# Fitting a minibinder to the mixed surface of an 8-oxo-dGTP diphosphatase

Charged and greasy side chains ask different things of a binding partner. A buried charge needs compensation for the water it loses, while a nonpolar patch needs a close fit. This site on the 8-oxo-dGTP diphosphatase from Cystobacterineae poses both problems, with acidic and basic residues lying among aromatic rings and proline-containing loops.

Target sequence: MARRHIRVVGAMLQNAEGRYLITQRPPKATLPLLWEFPGGRVEEAESDEEALAREIREEMGVEVEVLEQALHTHHEYPSYDIDFRVYRCRLASPESEIKHLRVHDHCWVKLEDMSKYQFPDADAKTLAKLLGLEA

Starting binder, a 90-residue miniprotein: MRLRRLTRDEILREPASGDERPVRQFLANQPAYSDEDGNYYYLDAEGEPVLEIPRDATADQALDILVDSGDSRLLEEFAEGAEVAEEEAQ

Here is the predicted structure of the unmutated complex.
Amino acid sequence: MARRHIRVVGAMLQNAEGRYLITQRPPKATLPLLWEFPGGRVEEAESDEEALAREIREEMGVEVEVLEQALHTHHEYPSYDIDFRVYRCRLASPESEIKHLRVHDHCWVKLEDMSKYQFPDADAKTLAKLLGLEA
Amino acid sequence: MRLRRLTRDEILREPASGDERPVRQFLANQPAYSDEDGNYYYLDAEGEPVLEIPRDATADQALDILVDSGDSRLLEEFAEGAEVAEEEAQ
């Protein structure tokens, strides 16, 4: 039985004022109304950059420039290998063009203000690791 | 169907096999509900079930469900949540 390799990517999408884009999960989803960094699963034959661009386009209708990888974690299970990677990004579209296509809302938030928003536990752990990087 | 919100302690109190432990930690890290048979549910904002994890699911069985759901956030919550549980058990 072949093992499956799952790749998930996320974006640390920062604007010129140093604020990060977070998006709110839809009310009909699991973990409803929690906040998260944009991203999603990499599809077959996509690069990580192609997947992030596609996900952000699908979620908000805007274009992004994908920069360097900021974080990578790997997990193994009997039938699965799972990789998570976070990339620094910036918009290639004006912020005024953001639409709420697959997200409930969005906010541009300074890193020190992130505690004002509720995140799933994994995003909170990612944020803590990234805070160590932003010193 | 009657669903009851579970606490972290309730989820983690029962013995679990090594294959079930990542699932227990995943369930314990987020609001989860159970039915009378012990199956686990996640609800949308209006209280409607949107995901079910069977009682006694192994990590692979839970991952099959999460992959089929198409919700990549839950995959991250599953994998990273298990890591947190190991650290807390130390």

All structures and binding effects described here were computed, and none was measured at the bench. A script chose the replacements, and each design was compared with its parent, the best design up to that point.

## D71Q/L74A

In a binder loop, Asp71 formed a salt bridge with target Arg25 and a hydrogen bond with target Thr30. Leu74, in binder helix 4, lay against target Thr30 and Leu31. The D71Q/L74A design was predicted to bind more weakly and was dropped. Gln71 kept the hydrogen bond but lost the salt bridge, and Ala74 only grazed Thr30. Either loss could have been responsible.

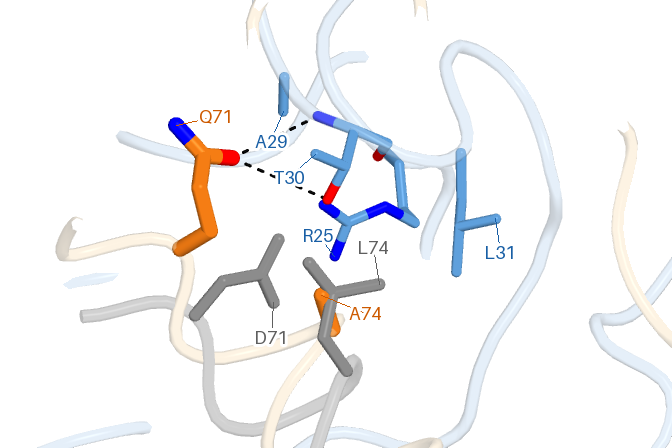
D71Q/L74A beside target Arg25, Thr30 and Leu31, with old side chains in gray, new ones in orange and target residues in blue. Each close-up shows one of several predicted models, with close polar atoms joined by dashes; the text follows the consensus of the predictions, so the two can differ.

## V50M/L63N

Val50, in binder strand 3, touched target Thr30, while Leu63 in helix 3 met target Tyr77, Tyr80 and Ile82. Predicted binding was reduced by V50M/L63N, so the parent stayed. Met50 additionally reached target Ala29, but Asn63 lost Ile82. A polar amide was probably a poor substitute for leucine in this hydrophobic cluster, though the replacements were not separated.

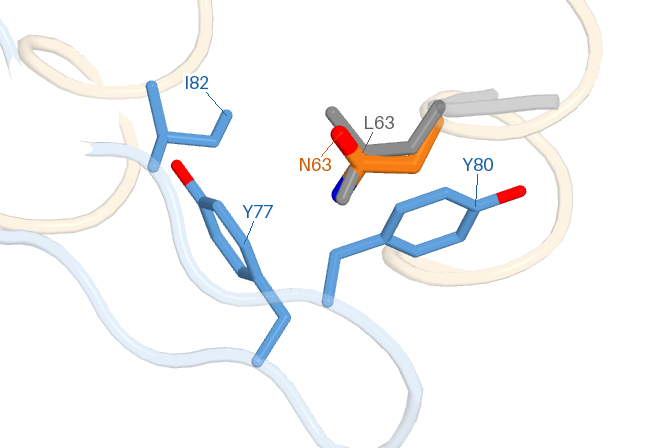
L63N with target Tyr77, Tyr80 and Ile82.

## G18A/R73Q

Binder loop residue Gly18 had no lasting contact with the target. Arg73, in helix 4, lay against target Arg25 and formed salt bridges with target Glu36 and Asp123. G18A/R73Q was predicted to improve binding and became the parent.

Gln73 stayed beside Arg25, touched target Pro120 and hydrogen-bonded to Asp123, while binder Asp64 gained a salt bridge with target Arg4. A neutral amide may have suited this mixed-charge pocket by keeping a polar link without pressing a positive charge against Arg25. Ala18 still made no steady contact, but an indirect contribution remained possible.

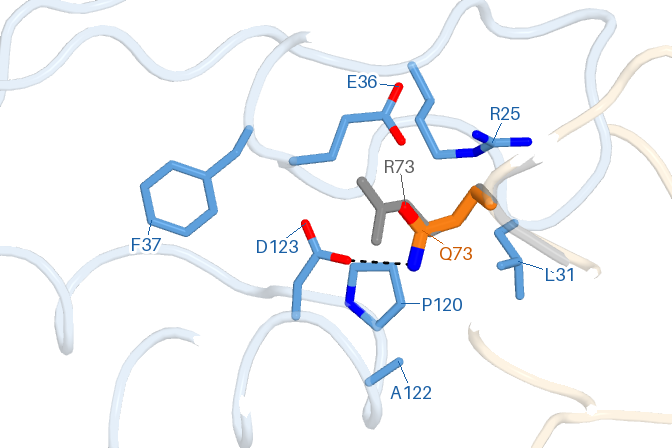
R73Q among target Arg25, Glu36, Pro120 and Asp123.

## Y42L

Tyr42, in binder strand 2, rested against target Thr30. With Y42L alone, the design was predicted to bind more tightly, and it was carried forward. Leu42 touched the same threonine, so the contacts did not explain the gain. The smaller side chain may simply have been easier to accommodate.

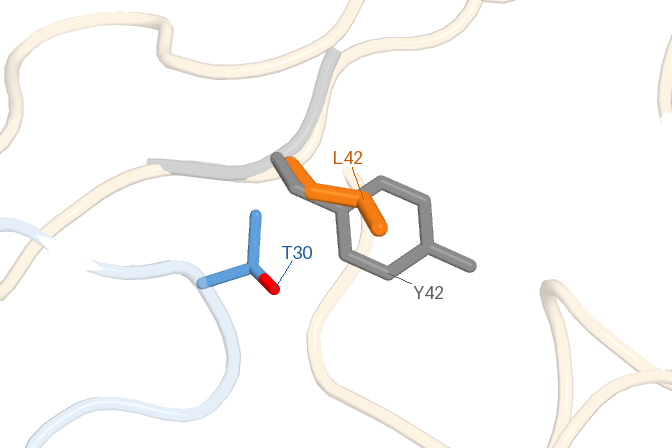
Y42L next to target Thr30.

## D44N/E77A

Binder loop residue Asp44 touched target Lys28. Glu77, in helix 4, ran along target Pro120, Asp121 and Ala122, hydrogen-bonding to the backbone of the latter two despite the like charge of nearby Asp123. D44N/E77A was predicted to be damaging and was discarded. Asn44 still met Lys28, whereas Ala77 merely brushed Ala122. The lost backbone bonds were a plausible cause, although removing a negative charge near Lys28 could also have mattered.

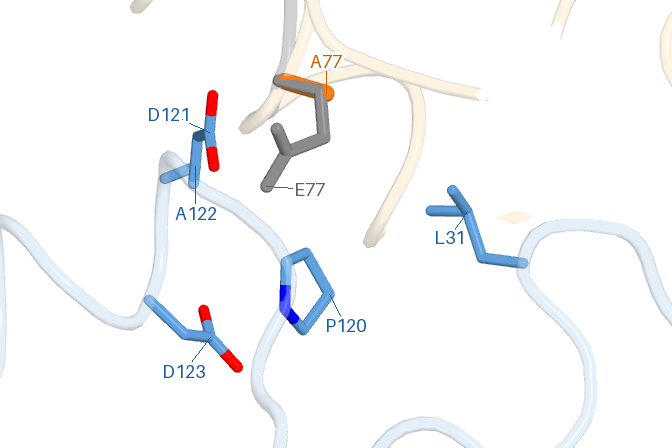
E77A with target Pro120, Asp121, Ala122 and Asp123.

## E83Q

Glu83, farther along binder helix 4, leaned on target His75. E83Q left predicted binding essentially unchanged and was not adopted. Gln83 made only marginal contact with the histidine, suggesting that neither this contact nor the charge mattered much in this parent.

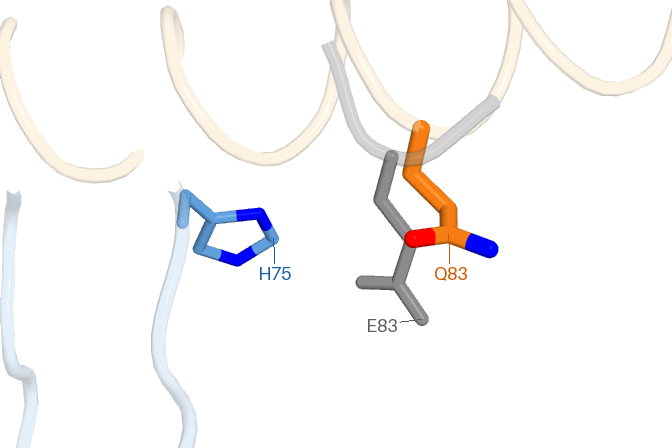
E83Q beside target His75.

## D44Q/D71Y

Two binder aspartates were replaced: Asp44, beside target Lys28, and Asp71, the partner of target Arg25 and Thr30. D44Q/D71Y was predicted to bind far more weakly and was rejected.

Gln44 hydrogen-bonded to the Lys28 backbone and touched target Ala29, but Tyr71 found no stable partner. Binder Ala45 also lost its backbone hydrogen bond with target Pro27. Both replacements may have loosened the hold on this target loop.

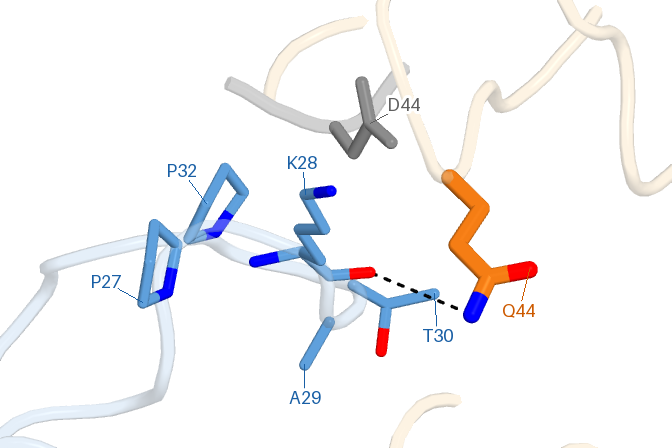
D44Q along the target loop containing Pro27, Lys28, Ala29 and Thr30.

## N29Q/E87R

Asn29, in binder helix 2, only just reached target Asp121, and Glu87 in helix 4 had no persistent contact. N29Q/E87R was predicted to be advantageous and became the new parent.

The longer Gln29 settled against Asp121. Arg87 sat near target Lys125, a seemingly unfavorable pairing, but binder Glu83 gained a salt bridge to that lysine and binder Val67 met target Tyr80. The benefit could have come from the extra reach at position 29 or from these neighboring adjustments.

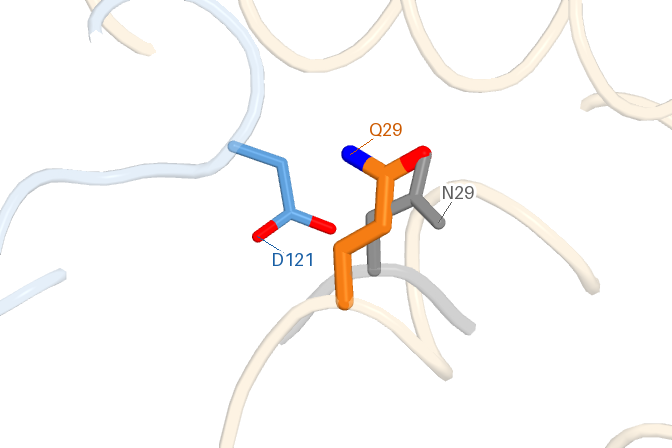
N29Q beside target Asp121.

## Q73S/E77I

Binder Gln73 touched target Arg25 and Pro120 and hydrogen-bonded to target Asp123, while binder Glu77 held the target backbone at Asp121 and Ala122. Predicted binding fell sharply with Q73S/E77I, and the parent was retained.

Ser73 hydrogen-bonded to target Arg25 and Glu36 instead. Ile77 touched Ala122, but its hydrocarbon side chain could not accept hydrogen bonds. Together they gave up their polar links to the target's Asp121–Asp123 segment, which likely explained the drop.

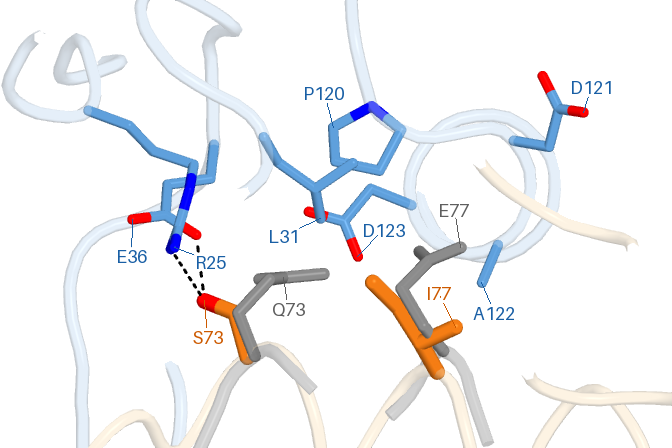
Q73S/E77I with target Arg25, Glu36 and the stretch from Pro120 to Asp123.

## L42H/D60K

Binder Leu42 touched target Thr30. Asp60, in helix 3, met target Pro78 and hydrogen-bonded to both the side chain and backbone of target Ser79. L42H/D60K was predicted to be tolerated, without a gain that would displace the parent. His42 had no steady contact, and Lys60 only skimmed Ser79. The old contacts were apparently dispensable, or were offset by new ones such as binder Ala45 with target Leu33.

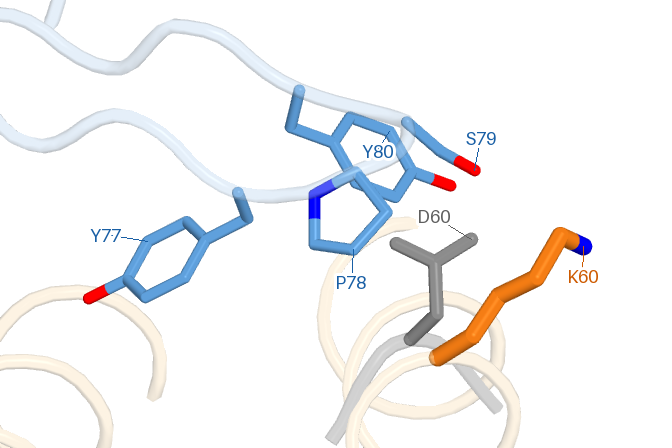
D60K near target Pro78, Ser79 and Tyr80.

## Q30F/L43Q

Binder loop residue Gln30 lay against target Leu31, and Leu43 in strand 2 lightly touched target Ala29, Thr30 and Pro32. Q30F/L43Q was inferior by the score and was set aside. Phe30 still met Leu31, and Gln43 remained peripheral, while the salt bridge from binder Glu83 to target Lys125 disappeared. The local contacts offered little explanation, though a polar residue in the strand might have disturbed the binder's own packing.

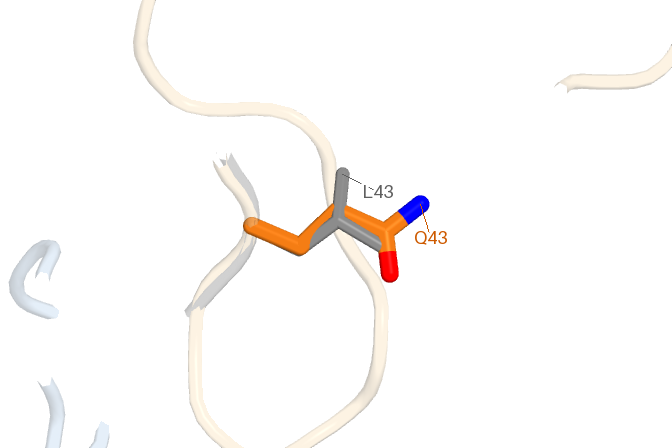
L43Q, with no target residue close enough to be drawn.

## Q73M/F78E

In binder helix 4, Gln73 hydrogen-bonded to target Asp123, and Phe78 rested against target Tyr77. Q73M/F78E was predicted to impair binding severely and was not kept.

The binder shifted on the target, and its Asp60 lost the hydrogen bonds to target Ser79. Met73 touched Asp123 without hydrogen-bonding, and Glu78 met target His75 instead of Tyr77. Losing either the polar link or the aromatic contact could have unseated the helix.

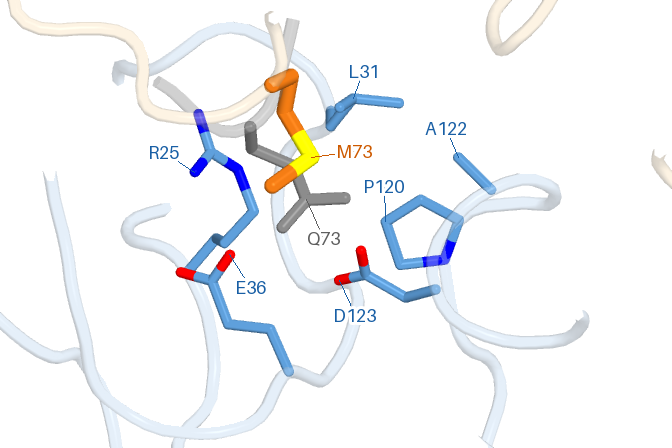
Q73M among target Arg25, Glu36, Pro120 and Asp123.

## V50L/A82V

Binder Val50 touched target Thr30, and Ala82 in helix 4 touched target Tyr77. Enlarging both with V50L/A82V made no clear difference to predicted binding, so the parent stood. Leu50 extended to target Ala29, and Val82 stayed on Tyr77. Both spots seemed to have room for more hydrocarbon without rewarding it.

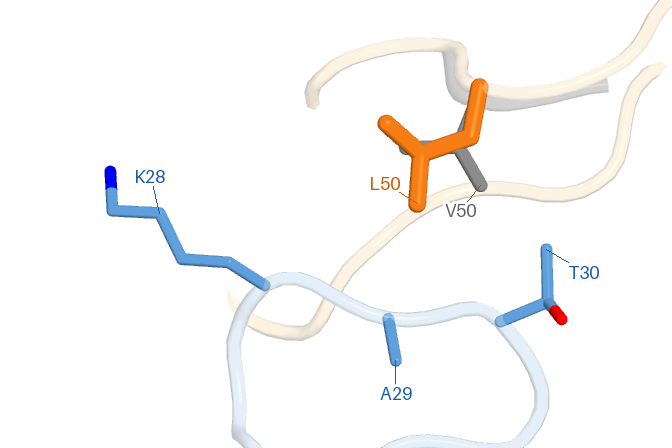
V50L near target Lys28, Ala29 and Thr30.

## S72V

Ser72, at the start of binder helix 4, sat against target Val8 and Gly40. S72V was predicted to bind about as well as the parent, which was kept. Val72 preserved those contacts and added target Arg41, suggesting that the hydroxyl was unnecessary and that a small nonpolar group also fitted.

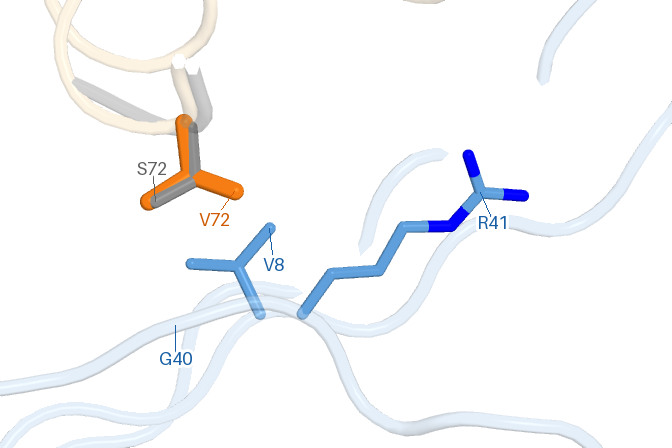
S72V with target Val8, Gly40 and Arg41.

## D71A/F78E

Binder Asp71 paired with target Arg25 and Thr30, and binder Phe78 contacted target Tyr77. D71A/F78E greatly reduced predicted binding and was abandoned.

Ala71 lost steady contact, Glu78 only grazed target Lys125, and the binder again changed position. Both designs containing F78E shifted, which pointed to the phenylalanine as a likely anchor, although it was never replaced alone.

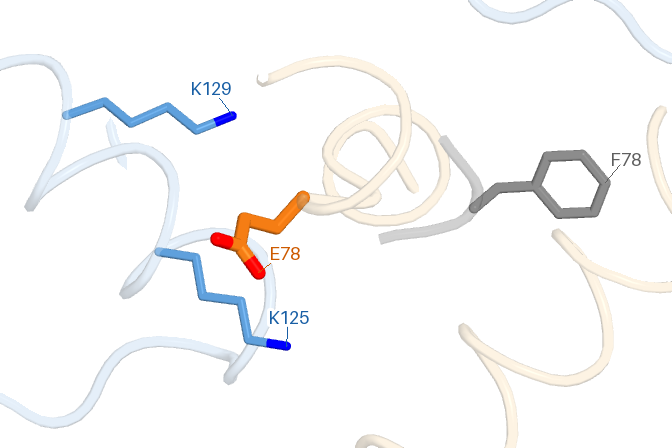
F78E near target Lys125 and Lys129, with the old binder laid onto the new pose.

## L42I/E46K

Binder Leu42 met target Thr30, while loop residue Glu46 made glancing contact with target Lys28. Predicted binding was about the same after L42I/E46K, and neither replacement was carried forward. Ile42 kept the threonine contact, and Lys46 had no regular partner. The charge reversal probably mattered little because it lay at the edge of the interface.

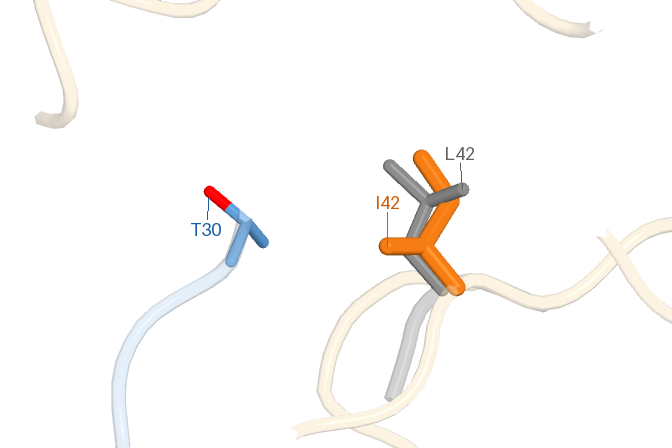
L42I next to target Thr30.

## D60Y

Binder Asp60 touched target Pro78 and hydrogen-bonded to target Ser79. On its own, D60Y was predicted to be tolerated but no better, leaving the parent in place. Tyr60 lay against target Ser79 and Tyr80 without those hydrogen bonds. Together with the earlier lysine, this suggested a permissive position.

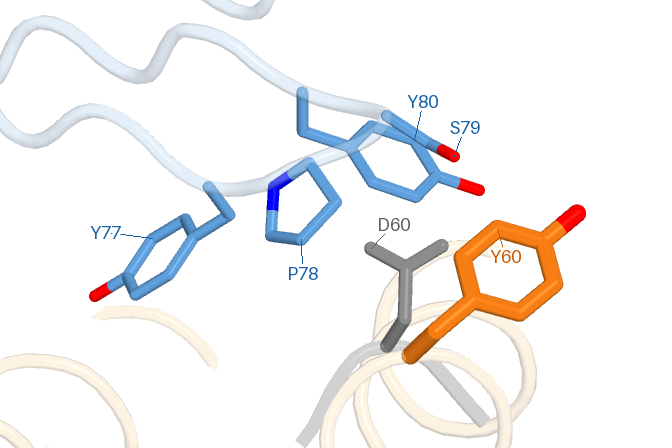
D60Y along target Pro78, Ser79 and Tyr80.

## D44Y/A45F

Binder Asp44 touched target Lys28. Its neighbor Ala45 nestled against target Pro27 and Pro32, with a backbone-to-backbone hydrogen bond to Pro27. The D44Y/A45F design was predicted to bind more weakly and was not retained.

Tyr44 hydrogen-bonded to the Lys28 backbone, but Phe45 lost its hold, and binder Leu42 and Val50 lost target Thr30. The added bulk may have prevented the two loops from approaching closely.

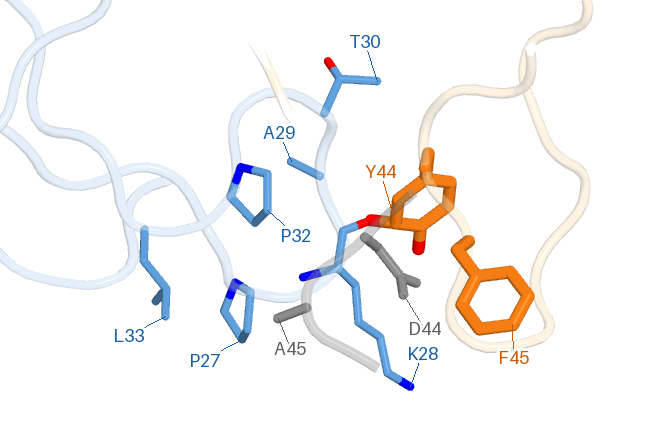
D44Y/A45F beside target Pro27, Lys28, Thr30 and Pro32.

## What this target wants from a binder

The best design carried G18A/N29Q/Y42L/R73Q/E87R. It was predicted to bind far more tightly than the starting binder, with a confidently modelled interface. Among these replacements, only Y42L was tested alone.

Final sequence: MRLRRLTRDEILREPASADERPVRQFLAQQPAYSDEDGNYYLLDAEGEPVLEIPRDATADQALDILVDSGDSQLLEEFAEGAEVAEREAQ

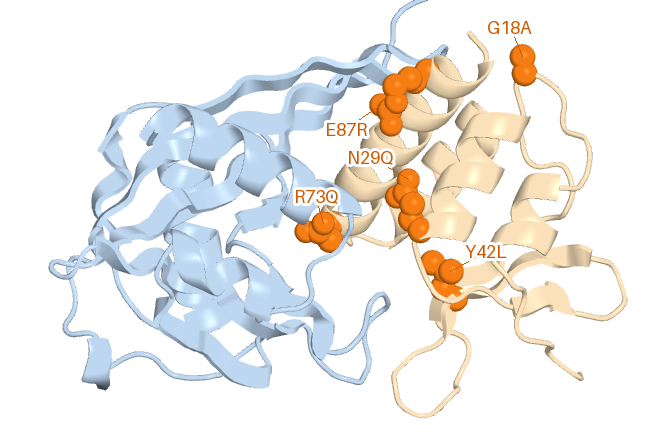
The final complex, with the target in pale blue, the binder in pale orange and side chains that differ from the start as orange spheres.

The predictions favored an interface built around binder helix 4 and the loop before it. Its likely polar anchors were Asp71, pairing with target Arg25 and Thr30; Gln73, offering a neutral amide to target Asp123; and Glu77, accepting hydrogen bonds from the target backbone at Asp121 and Ala122. Nonpolar support came from binder Phe78 and Leu63 at the target's tyrosines and from binder Leu74 at target Thr30 and Leu31. These assignments were inferred from paired replacements.

Along the target's Pro27–Pro32 loop, the predictions favored a small residue at binder position 45, leucine over tyrosine at 42, and keeping Asp44, since every design that changed it fared worse. Binder positions 46, 60, 72, 82 and 83 accepted the alternatives tried, as did position 50 with leucine.

The changes to avoid, by these predictions, were removing the carboxylates at binder positions 71 and 77, putting polar or charged groups on the aromatic patch, and crowding the loop around binder Ala45.